Biochemist: The target is acylphosphatase from Betaproteobacteria: MINTDETSLIVRHLRIHGLVQGVYYRQSMQEQAEALEVTGWVRNRLDSTVEAMVCGTPQALERLIEWSRSGPPAAVVSQVVVSEAEGRFSVFERLDTV

The starting antibody Fv, numbered sequentially along each chain, is: VH: QVQLQESGAELMKPGASVKLSCKTSGYSSTSLLMEWLKQRPGHGLEWVGEIVTGFATTKYNEKFKGRATFTADTSSNMAYMQLSSLTTEDSAIYYCARWRTKRKLLEHYWGQGTSVTVSS VL: DIVMTQSPSSLSVSAGEKVTLSCKSSQSLFSSSLGVNFLAWYQQKPGQAPKLLIYGATRRASGVPDRFTGSGSGTDFTLTISSVQAEDLAVYYCQNDSASLITFGAGTKLELK

Predicted complex (target, then binder):
Amino acid sequence: MINTDETSLIVRHLRIHGLVQGVYYRQSMQEQAEALEVTGWVRNRLDSTVEAMVCGTPQALERLIEWSRSGPPAAVVSQVVVSEAEGRFSVFERLDTV
Amino acid sequence: QVQLQESGAELMKPGASVKLSCKTSGYSSTSLLMEWLKQRPGHGLEWVGEIVTGFATTKYNEKFKGRATFTADTSSNMAYMQLSSLTTEDSAIYYCARWRTKRKLLEHYWGQGTSVTVSS
Amino acid sequence: DIVMTQSPSSLSVSAGEKVTLSCKSSQSLFSSSLGVNFLAWYQQKPGQAPKLLIYGATRRASGVPDRFTGSGSGTDFTLTISSVQAEDLAVYYCQNDSASLITFGAGTKLELK
């Protein structure tokens, strides 16, 4: 049993503002997250924002968050609010709108 | 075991271009981040840049922008760095490196290095 | 660019001694959005590729012995080896590993007496 007490992972909550729904944002984020070995979820919110929980190394999360500030080509991202969070995830999912 | 196998040593003349390769074998598949680094003899390390393969998202150290180009072929697990307009200051060992984070463990794999010698 | 300054440039110690290596950055490496410092330490033994020791300033990478400890925040960082072993003969590099500003220090060469 090697390194059972070490963790490389942190968790963050993202709220993404702008013209970010109906532009393939959730699927694009899922693809980016999977390429970076980030787990968690992403969903649309009824207030027209996109919300995500992301779990990964600081290096992976930095890259995913940087991508999220631009998003897919059709998106117009005005702000990404990042806050501390907790959670455990096995995959990166797209969740239903709430 | 994840292993990165780099292409063999290159002897080049100033002004030429070189294309280095890096093949990933063993456990791999979900992490697509590949870094390229340079180390001159007796000097420290320089980051050349990185590619998230599959999406061809690249970032380059400004010192190499316009001269370095990263590409990849995900079907063969190959990544490439092309460096153009070589000078003697490009004589170095070039490494590829790849991150993996699974089951809370950070693993950072390096190739064995490719020696490039640029001399007139 | 963020300049990474390591000291000393070389260090000669006896096996079993505690050593402390310094790394200073010209700008803070703390990410307020992620709550971490983007500082890494690498070990490079003669004839080998570098090996990651520490990331996030304080977190040991997989397989790194617990005698290696990273500390510090902001602009001032330290790698401590609590009891130097013969296999620790290497050059140690610090790195700003933020994706937008990646740079390395010049290294500290650790030699055994």
């Amino acid at each position: 049993m090697i390194n059972t007490d070490e963790t490389s992972l942190i968790v963050r909550h993202l709220r993404i503002h702008g013209l970010v729904q109906g532009v393939y944002y959730r699927q694009s984020m899922q693809e980016q997250a999977e390429a970076l070995e980030v787990t968690g979820w992403v969903r649309n919110r009824l207030d027209s924002t996109v919300e995500a929980m992301v779990c990964g190394t600081p290096q992976a999360l930095e890259r995913l968050i940087e991508w999220s500030r631009s998003g897919p080509p059709a998106a117009v991202v005005s702000q990404v609010v990042v806050s501390e969070a907790e959670g455990r995830f096995s995959v990166f999912e797209r969740l239903d709108t709430v | 075991q994840v292993q990165l196998q780099e292409s063999g040593a290159e002897l080049m003349k100033p002004g030429a271009s070189v294309k280095l390769s890096c093949k990933t074998s063993g456990y791999s598949s979900t992490s697509l981040l590949m870094e390229w680094l340079k180390q001159r003899p007796g000097h420290g390390l320089e980051w050349v840049g990185e590619i998230v393969t599959g999406f061809a998202t690249t970032k380059y150290n400004e010192k190499f922008k316009g001269r370095a180009t990263f590409t990849a072929d995900t079907s063969s697990n190959m990544a490439y760095m092309q460096l153009s307009s070589l000078t003697t200051e490009d004589s170095a060992i070039y490494y590829c490196a790849r991150w993996r984070t699974k089951r809370k463990l950070l693993e950072h794999y390096w190739g064995q290095g490719t020696s490039v010698t640029v001399s007139s | 660019d963020i300049v990474m300054t390591q000291s000393p440039s070389s260090l000669s110690v006896s096996a079993g001694e505690k050593v402390t290596l310094s790394c200073k950055s010209s700008q803070s490496l703390f990410s307020s959005s992620l709550g971490v410092n983007f500082l890494a330490w690498y070990q490079q033994k003669p004839g080998q590729a570098p090996k990651l020791l520490i990331y996030g300033a304080t977190r040991r990478a997989s397989g790194v012995p617990d005698r290696f400890t990273g500390s510090g925040s902001g602009t001032d960082f330290t790698l401590t080896i609590s009891s130097v072993q013969a296999e620790d003969l290497a050059v140690y590099y610090c790195q700003n590993d933020s994706a937008s500003l990646i740079t390395f220090g010049a290294g500290t060469k650790l030699e055994l007496k």

Structural biologist: All structures and outcomes here are computed predictions, untested by experiment.

Biochemist: VH Ser31 and Thr101 contact target Glu37, and VL Tyr55 touches target Ser8. Is VH Ser31→Ala + VH Thr101→Glu + VL Tyr55→Gly worthwhile?

Structural biologist: Probably not; predicted binding falls sharply, with no reliable pose. Charge repulsion near Glu37 or losing the tyrosine ring could contribute.

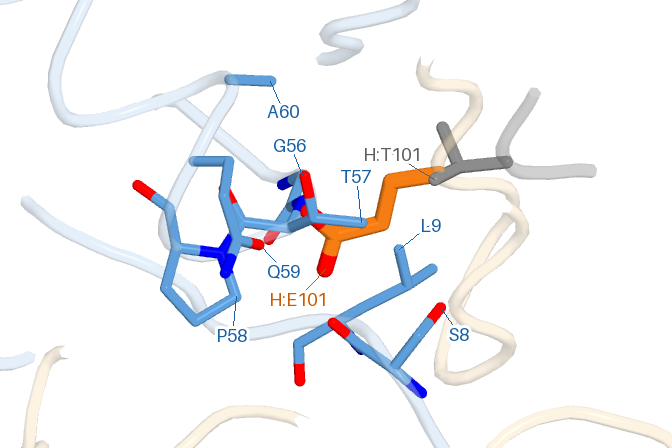
VH Thr101→Glu overlaid on the earlier pose near target Thr57 and Pro58, with the old side chain gray, the new orange and the target blue. The close-ups each come from a single predicted structure, whose polar contacts are dashed; the discussion ignores those that don't recur across predictions.

Biochemist: VL Arg59, in CDR-L2, grazes target Thr7, Ser8 and Ile10. How well does VL Arg59→Tyr bind?

Structural biologist: Probably about as well as before. The ring meets target Asn3 and VL Tyr55 hydrogen-bonds to Ser8, but we keep the starting design as the template.

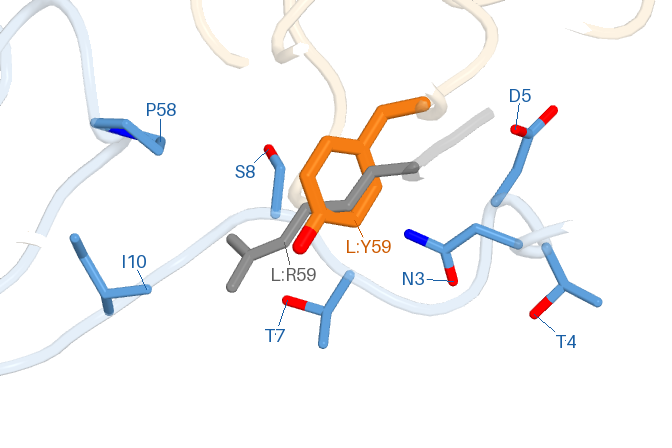
VL Arg59→Tyr near target Asn3, Thr7 and Ser8.

Biochemist: VL Ser33, in CDR-L1, rests against target Val82. True or false: VL Ser33→Asp weakens binding.

Structural biologist: False; tighter binding is predicted. Aspartate keeps Val82, adds a backbone hydrogen bond to target Arg12 and forms a salt bridge with target Arg69. Charge complementarity likely helps, and this becomes the template.

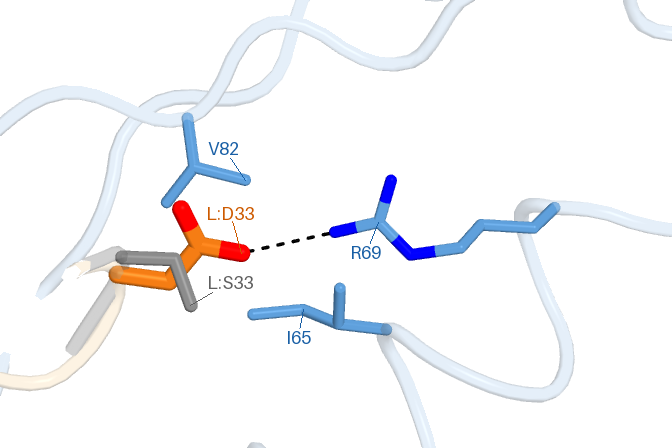
VL Ser33→Asp near target Arg69 and Val82.

Biochemist: VH Glu50 and Lys59 form salt bridges with target Arg63 and Glu66 respectively; VL Ser100 brushes Glu66. Is VH Glu50→Tyr + VH Lys59→Val + VL Ser100→Asp better, worse or a tie?

Structural biologist: Far worse in the prediction, with no dependable pose. Removing those charge pairs is a plausible cause, though no mutation is isolated.

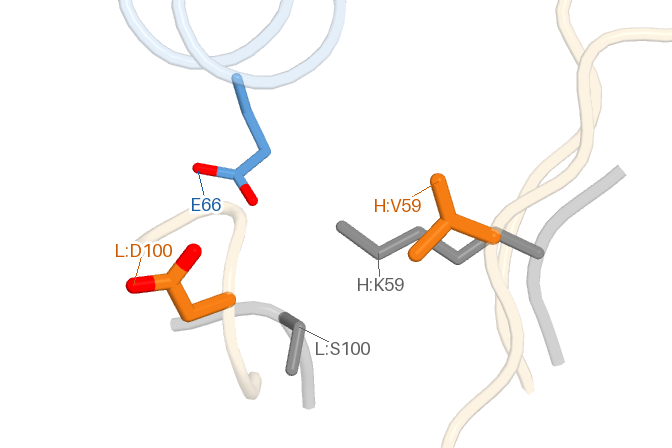
VL Ser100→Asp and VH Lys59→Val near target Glu66.

Biochemist: VH Thr101, in CDR-H3, touches target Thr57 and hydrogen-bonds through its backbone to target Glu37. Does VH Thr101→Arg compromise recognition?

Structural biologist: Yes, predicted recognition suffers. Arginine keeps those contacts and adds target Leu9 and a hydrogen bond to the Glu37 backbone, so the contacts don't explain the drop.

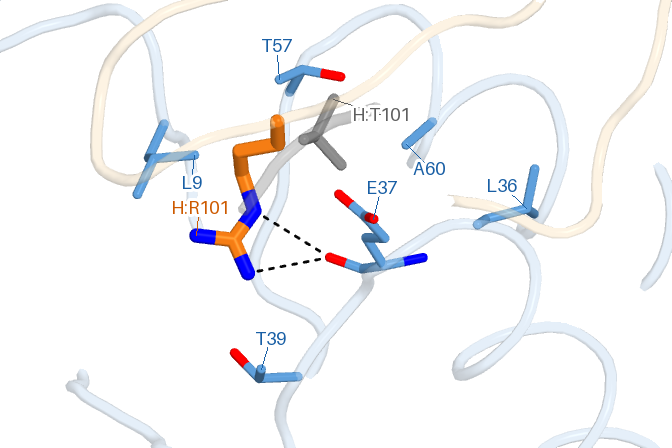
VH Thr101→Arg near target Leu9, Glu37 and Thr57.

Biochemist: VL Val36 lies against target Pro58, while VL Ser62 has no steady partner. Does VL Val36→Trp + VL Ser62→Tyr make the binder less sticky?

Structural biologist: Yes, less sticky in the model. Tryptophan still meets Pro58 and tyrosine finds no partner, while VH Thr101 loses target Glu37 and Thr57. The added bulk may shift the fit.

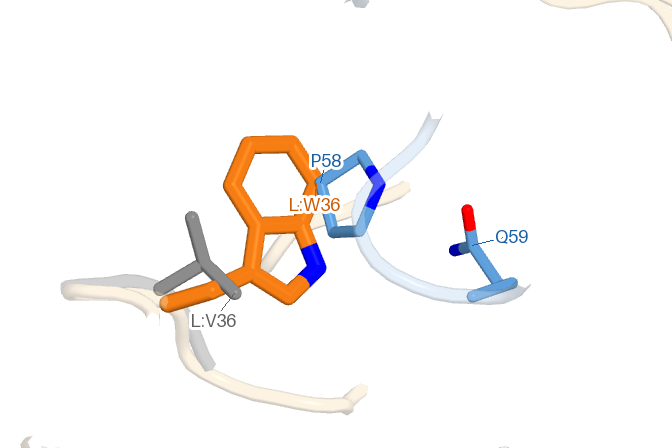
VL Val36→Trp near target Pro58 and Gln59.

Biochemist: In this template VL Arg59 skims target Glu6 and Ser8. Is VL Arg59→Tyr worth it now?

Structural biologist: Not for binding; no change is expected. VL Tyr55 again hydrogen-bonds to Ser8, but the new ring only grazes target Thr7. The template stays.

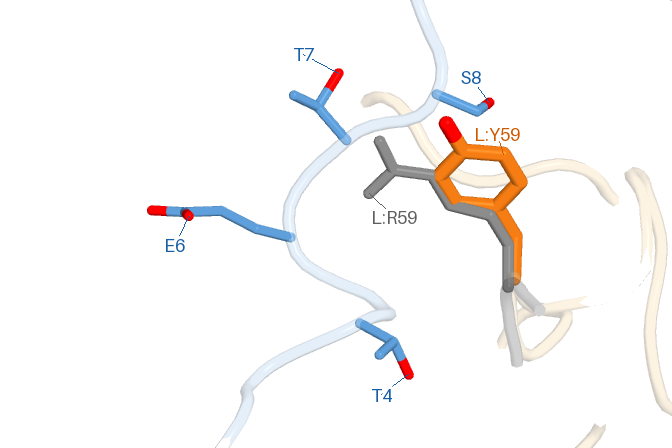
VL Arg59→Tyr near target Glu6, Thr7 and Ser8.

Biochemist: VH Leu106 brushes target Thr57 and Gln59. VL Leu34 nestles among target Ile10, Pro58, Leu61 and Glu62, and VL Phe38 covers Pro58, Gln59 and Glu62. How does VH Leu106→Ile + VL Leu34→Tyr + VL Phe38→Leu bind?

Structural biologist: Probably far less well; no convincing pose emerges. Tyrosine may be too large for leucine's mostly hydrophobic niche, but the other mutations could matter too.

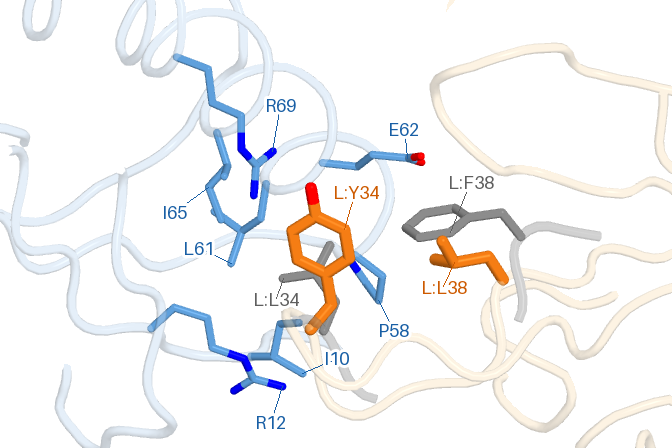
VL Leu34→Tyr and VL Phe38→Leu near target Ile10, Pro58 and Leu61.

Biochemist: VL Asp97, in CDR-L3, lightly touches target Gln59 and Glu62. True or false: VL Asp97→Asn binds less tightly.

Structural biologist: True, as predicted binding goes. The contacts are unchanged, but the lost negative charge may have complemented nearby target Arg63.

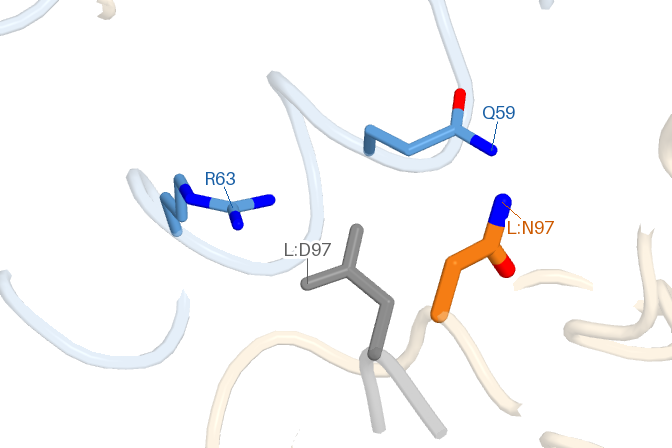
VL Asp97→Asn near target Gln59 and Arg63.

Biochemist: VH Met34 has no steady target contact, VH Thr101 meets target Glu37 and Thr57, and VL Phe38 covers target Pro58, Gln59 and Glu62. How would you tag VH Met34→Ile + VH Thr101→Arg + VL Phe38→Ile?

Structural biologist: Better by prediction, making it the template. Arg101 touches target Leu9 and hydrogen-bonds to the backbones of Glu37 and target Cys55. Ile38 keeps Pro58, Ile34 stays off the target, and VL Ser31 gains a hydrogen bond to Glu62. Arginine alone did worse, so its effect seems to depend on context; perhaps the isoleucines let the loops settle differently.

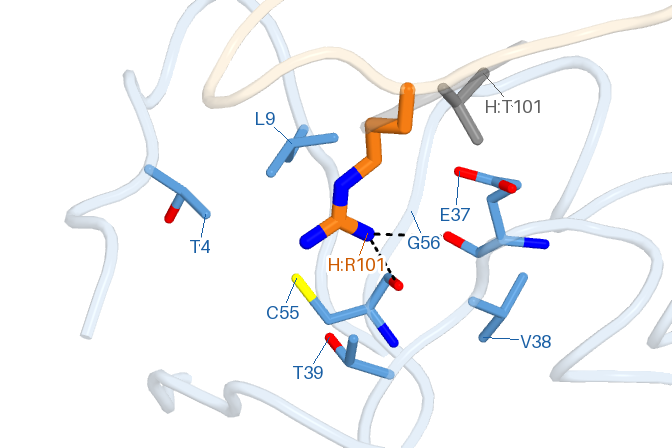
VH Thr101→Arg near target Leu9, Glu37 and Cys55.

Biochemist: VH Ala56 lacks a steady partner. VL Arg59 now touches target Pro58 and hydrogen-bonds to the target Thr7 backbone. Does VH Ala56→Asn + VL Arg59→Tyr compromise recognition?

Structural biologist: No, predicted recognition improves, and both are carried forward. Tyrosine keeps those contacts and also lies against Thr7 and target Ser8, while Asn56 just brushes target Glu31. The ring may fit better now, but it tied twice alone, so asparagine could share the credit.

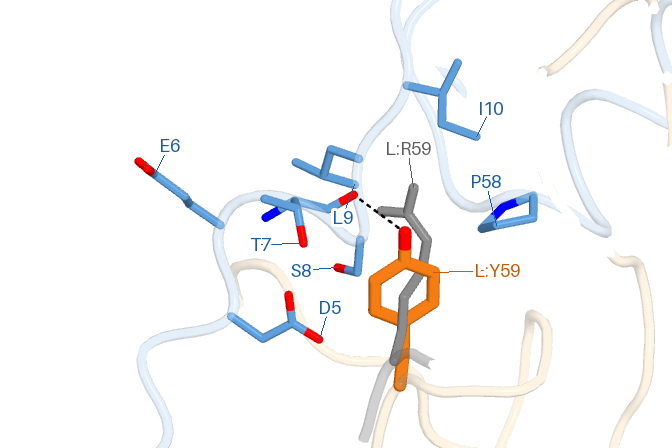
VL Arg59→Tyr near target Thr7, Ser8 and Pro58.

Biochemist: VH Ser31 now touches target Glu31, and VL Asp97 forms a salt bridge with target Arg63. Is VH Ser31→Ala + VL Asp97→Leu less sticky?

Structural biologist: Yes, it is predicted to be. Alanine only grazes target Glu34 and Ala35, and leucine meets target Gln59 without the salt bridge. That fits the asparagine result at VL 97, though VH Phe55 also loses contacts.

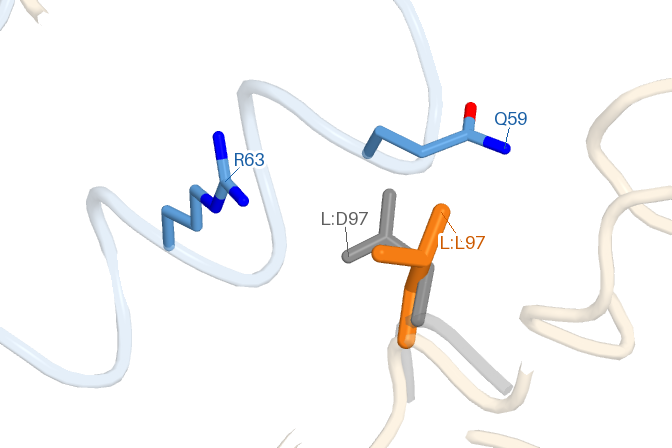
VL Asp97→Leu near target Gln59 and Arg63.

Biochemist: VL Tyr59 spans target Thr7, Ser8 and Pro58. Is VL Tyr59→Lys worth making?

Structural biologist: Probably not; binding is predicted to fall. Lysine retains only Ser8. Its slender chain probably covers this surface less well than tyrosine or arginine can.

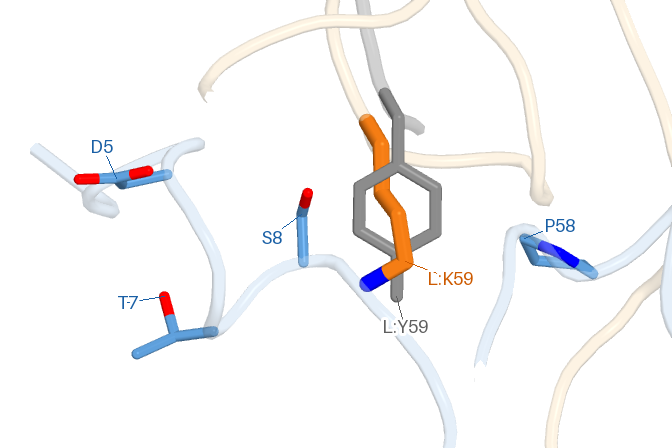
VL Tyr59→Lys near target Thr7, Ser8 and Pro58.

Biochemist: VH Phe55 lies against target Ser28 and Glu31, VL Asp33 pairs with target Arg69, and VL Tyr59 covers target Thr7, Ser8 and Pro58. How does VH Phe55→Asn + VL Asp33→Leu + VL Tyr59→Lys bind?

Structural biologist: Probably much less well. Asparagine hydrogen-bonds to Glu31 but loses the ring's packing, leucine forfeits the salt bridge, and lysine misses Pro58. These losses likely add up.

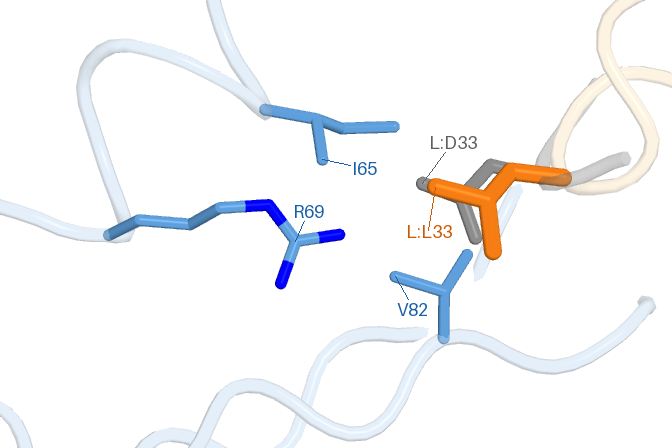
VL Asp33→Leu near target Arg69 and Val82.

Biochemist: VL Ser31 hydrogen-bonds to target Glu62, VL Ile38 contacts target Pro58, Gln59 and Glu62, and VL Arg60 grazes target Asn3. True or false: VL Ser31→Lys + VL Ile38→Val + VL Arg60→Tyr binds less tightly.

Structural biologist: True; the predicted loss is large. Lysine forms a salt bridge with Glu62, but valine keeps only Glu62, and tyrosine still just grazes Asn3. VL Leu34 also loses Pro58, suggesting that the new charge pair cannot offset looser packing.

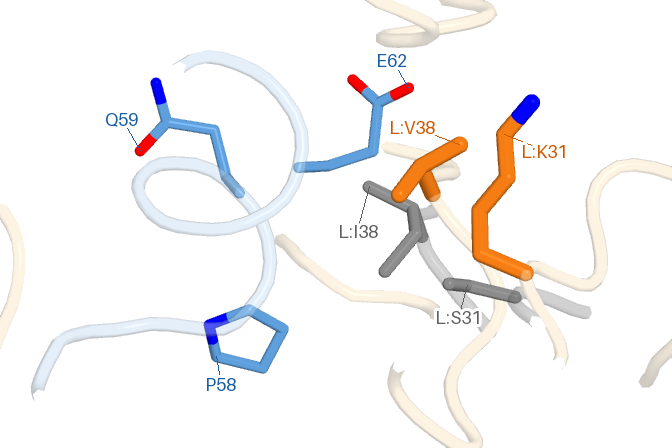
VL Ile38→Val and VL Ser31→Lys near target Pro58, Gln59 and Glu62.

Biochemist: VL Ser100 brushes target Glu66. Is VL Ser100→Glu better, worse or a tie?

Structural biologist: A predicted tie, so serine stays. Glutamate touches Glu66, and the added contact may offset repulsion between like charges.

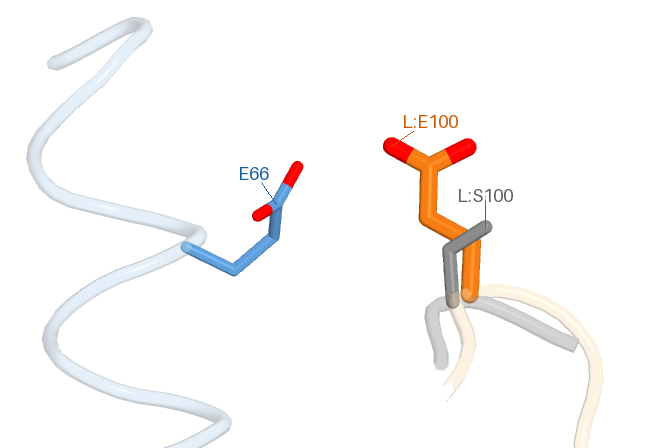
VL Ser100→Glu near target Glu66.

Biochemist: VH Ser31 and Thr53 touch target Glu31, the latter only lightly, and VH Val52 sits against target Gln32 and Ala35. Does VH Ser31→Asn + VH Val52→Leu + VH Thr53→Ile compromise recognition?

Structural biologist: Yes, severely in the model. Asparagine hydrogen-bonds to target Glu34 and leucine keeps valine's partners, but isoleucine has no steady contact. VH Phe55 loses target Ser28 and its backbone bond to Glu31, so larger side chains may displace CDR-H2.

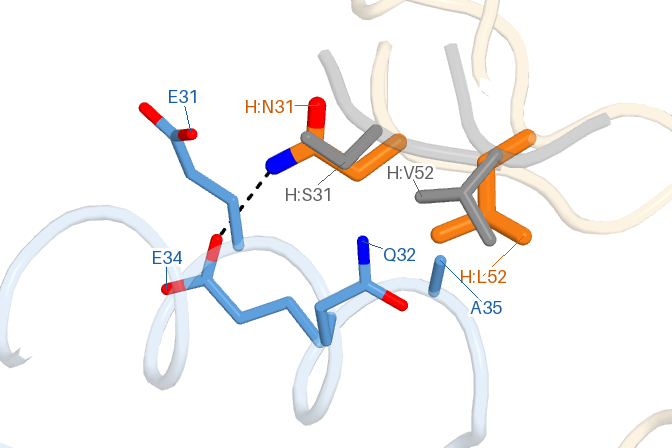
VH Ser31→Asn and VH Val52→Leu near target Glu31, Gln32, Glu34 and Ala35.

Biochemist: Which design is best overall?

Structural biologist: The one with VH Met34→Ile + VH Ala56→Asn + VH Thr101→Arg + VL Ser33→Asp + VL Phe38→Ile + VL Arg59→Tyr, predicted to bind far better than the start: VH: QVQLQESGAELMKPGASVKLSCKTSGYSSTSLLIEWLKQRPGHGLEWVGEIVTGFNTTKYNEKFKGRATFTADTSSNMAYMQLSSLTTEDSAIYYCARWRRKRKLLEHYWGQGTSVTVSS VL: DIVMTQSPSSLSVSAGEKVTLSCKSSQSLFSSDLGVNILAWYQQKPGQAPKLLIYGATYRASGVPDRFTGSGSGTDFTLTISSVQAEDLAVYYCQNDSASLITFGAGTKLELK

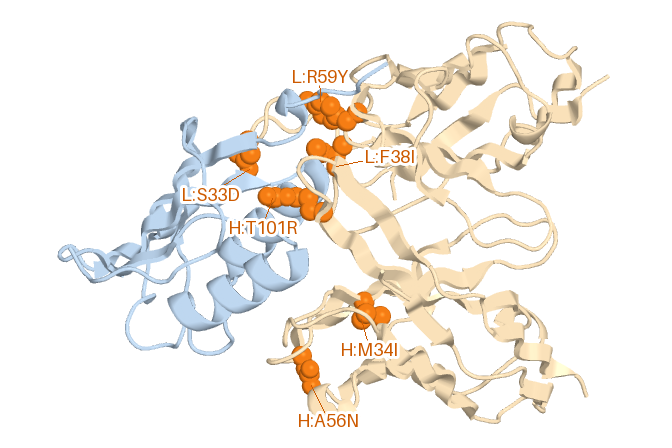
The final complex, with the target pale blue, the binder pale orange and side chains that differ from the start as orange spheres.

Biochemist: What does this target want from a binder?

Structural biologist: The predictions favor acids facing its arginines: VL Asp33 for target Arg69, and VL Asp97 with VH Glu35 and Glu50 for target Arg63. Single mutations support Asp33 and Asp97.

They also favor moderately sized hydrophobic side chains, VL Leu34, Val36 and Ile38, around target Ile10 and Pro58, and VL Tyr55 and Tyr59 along target Ser8. VH Val52 and Phe55 cover the helix from target Ser28 to Ala35. VH Arg100 and Arg101 engage target Glu37, though Arg101 is favored only alongside other mutations.

They argue against neutralizing those acids or putting lysine at VL 59. Enlarging the snugly packed residues also looks risky, although that evidence comes from combined mutations.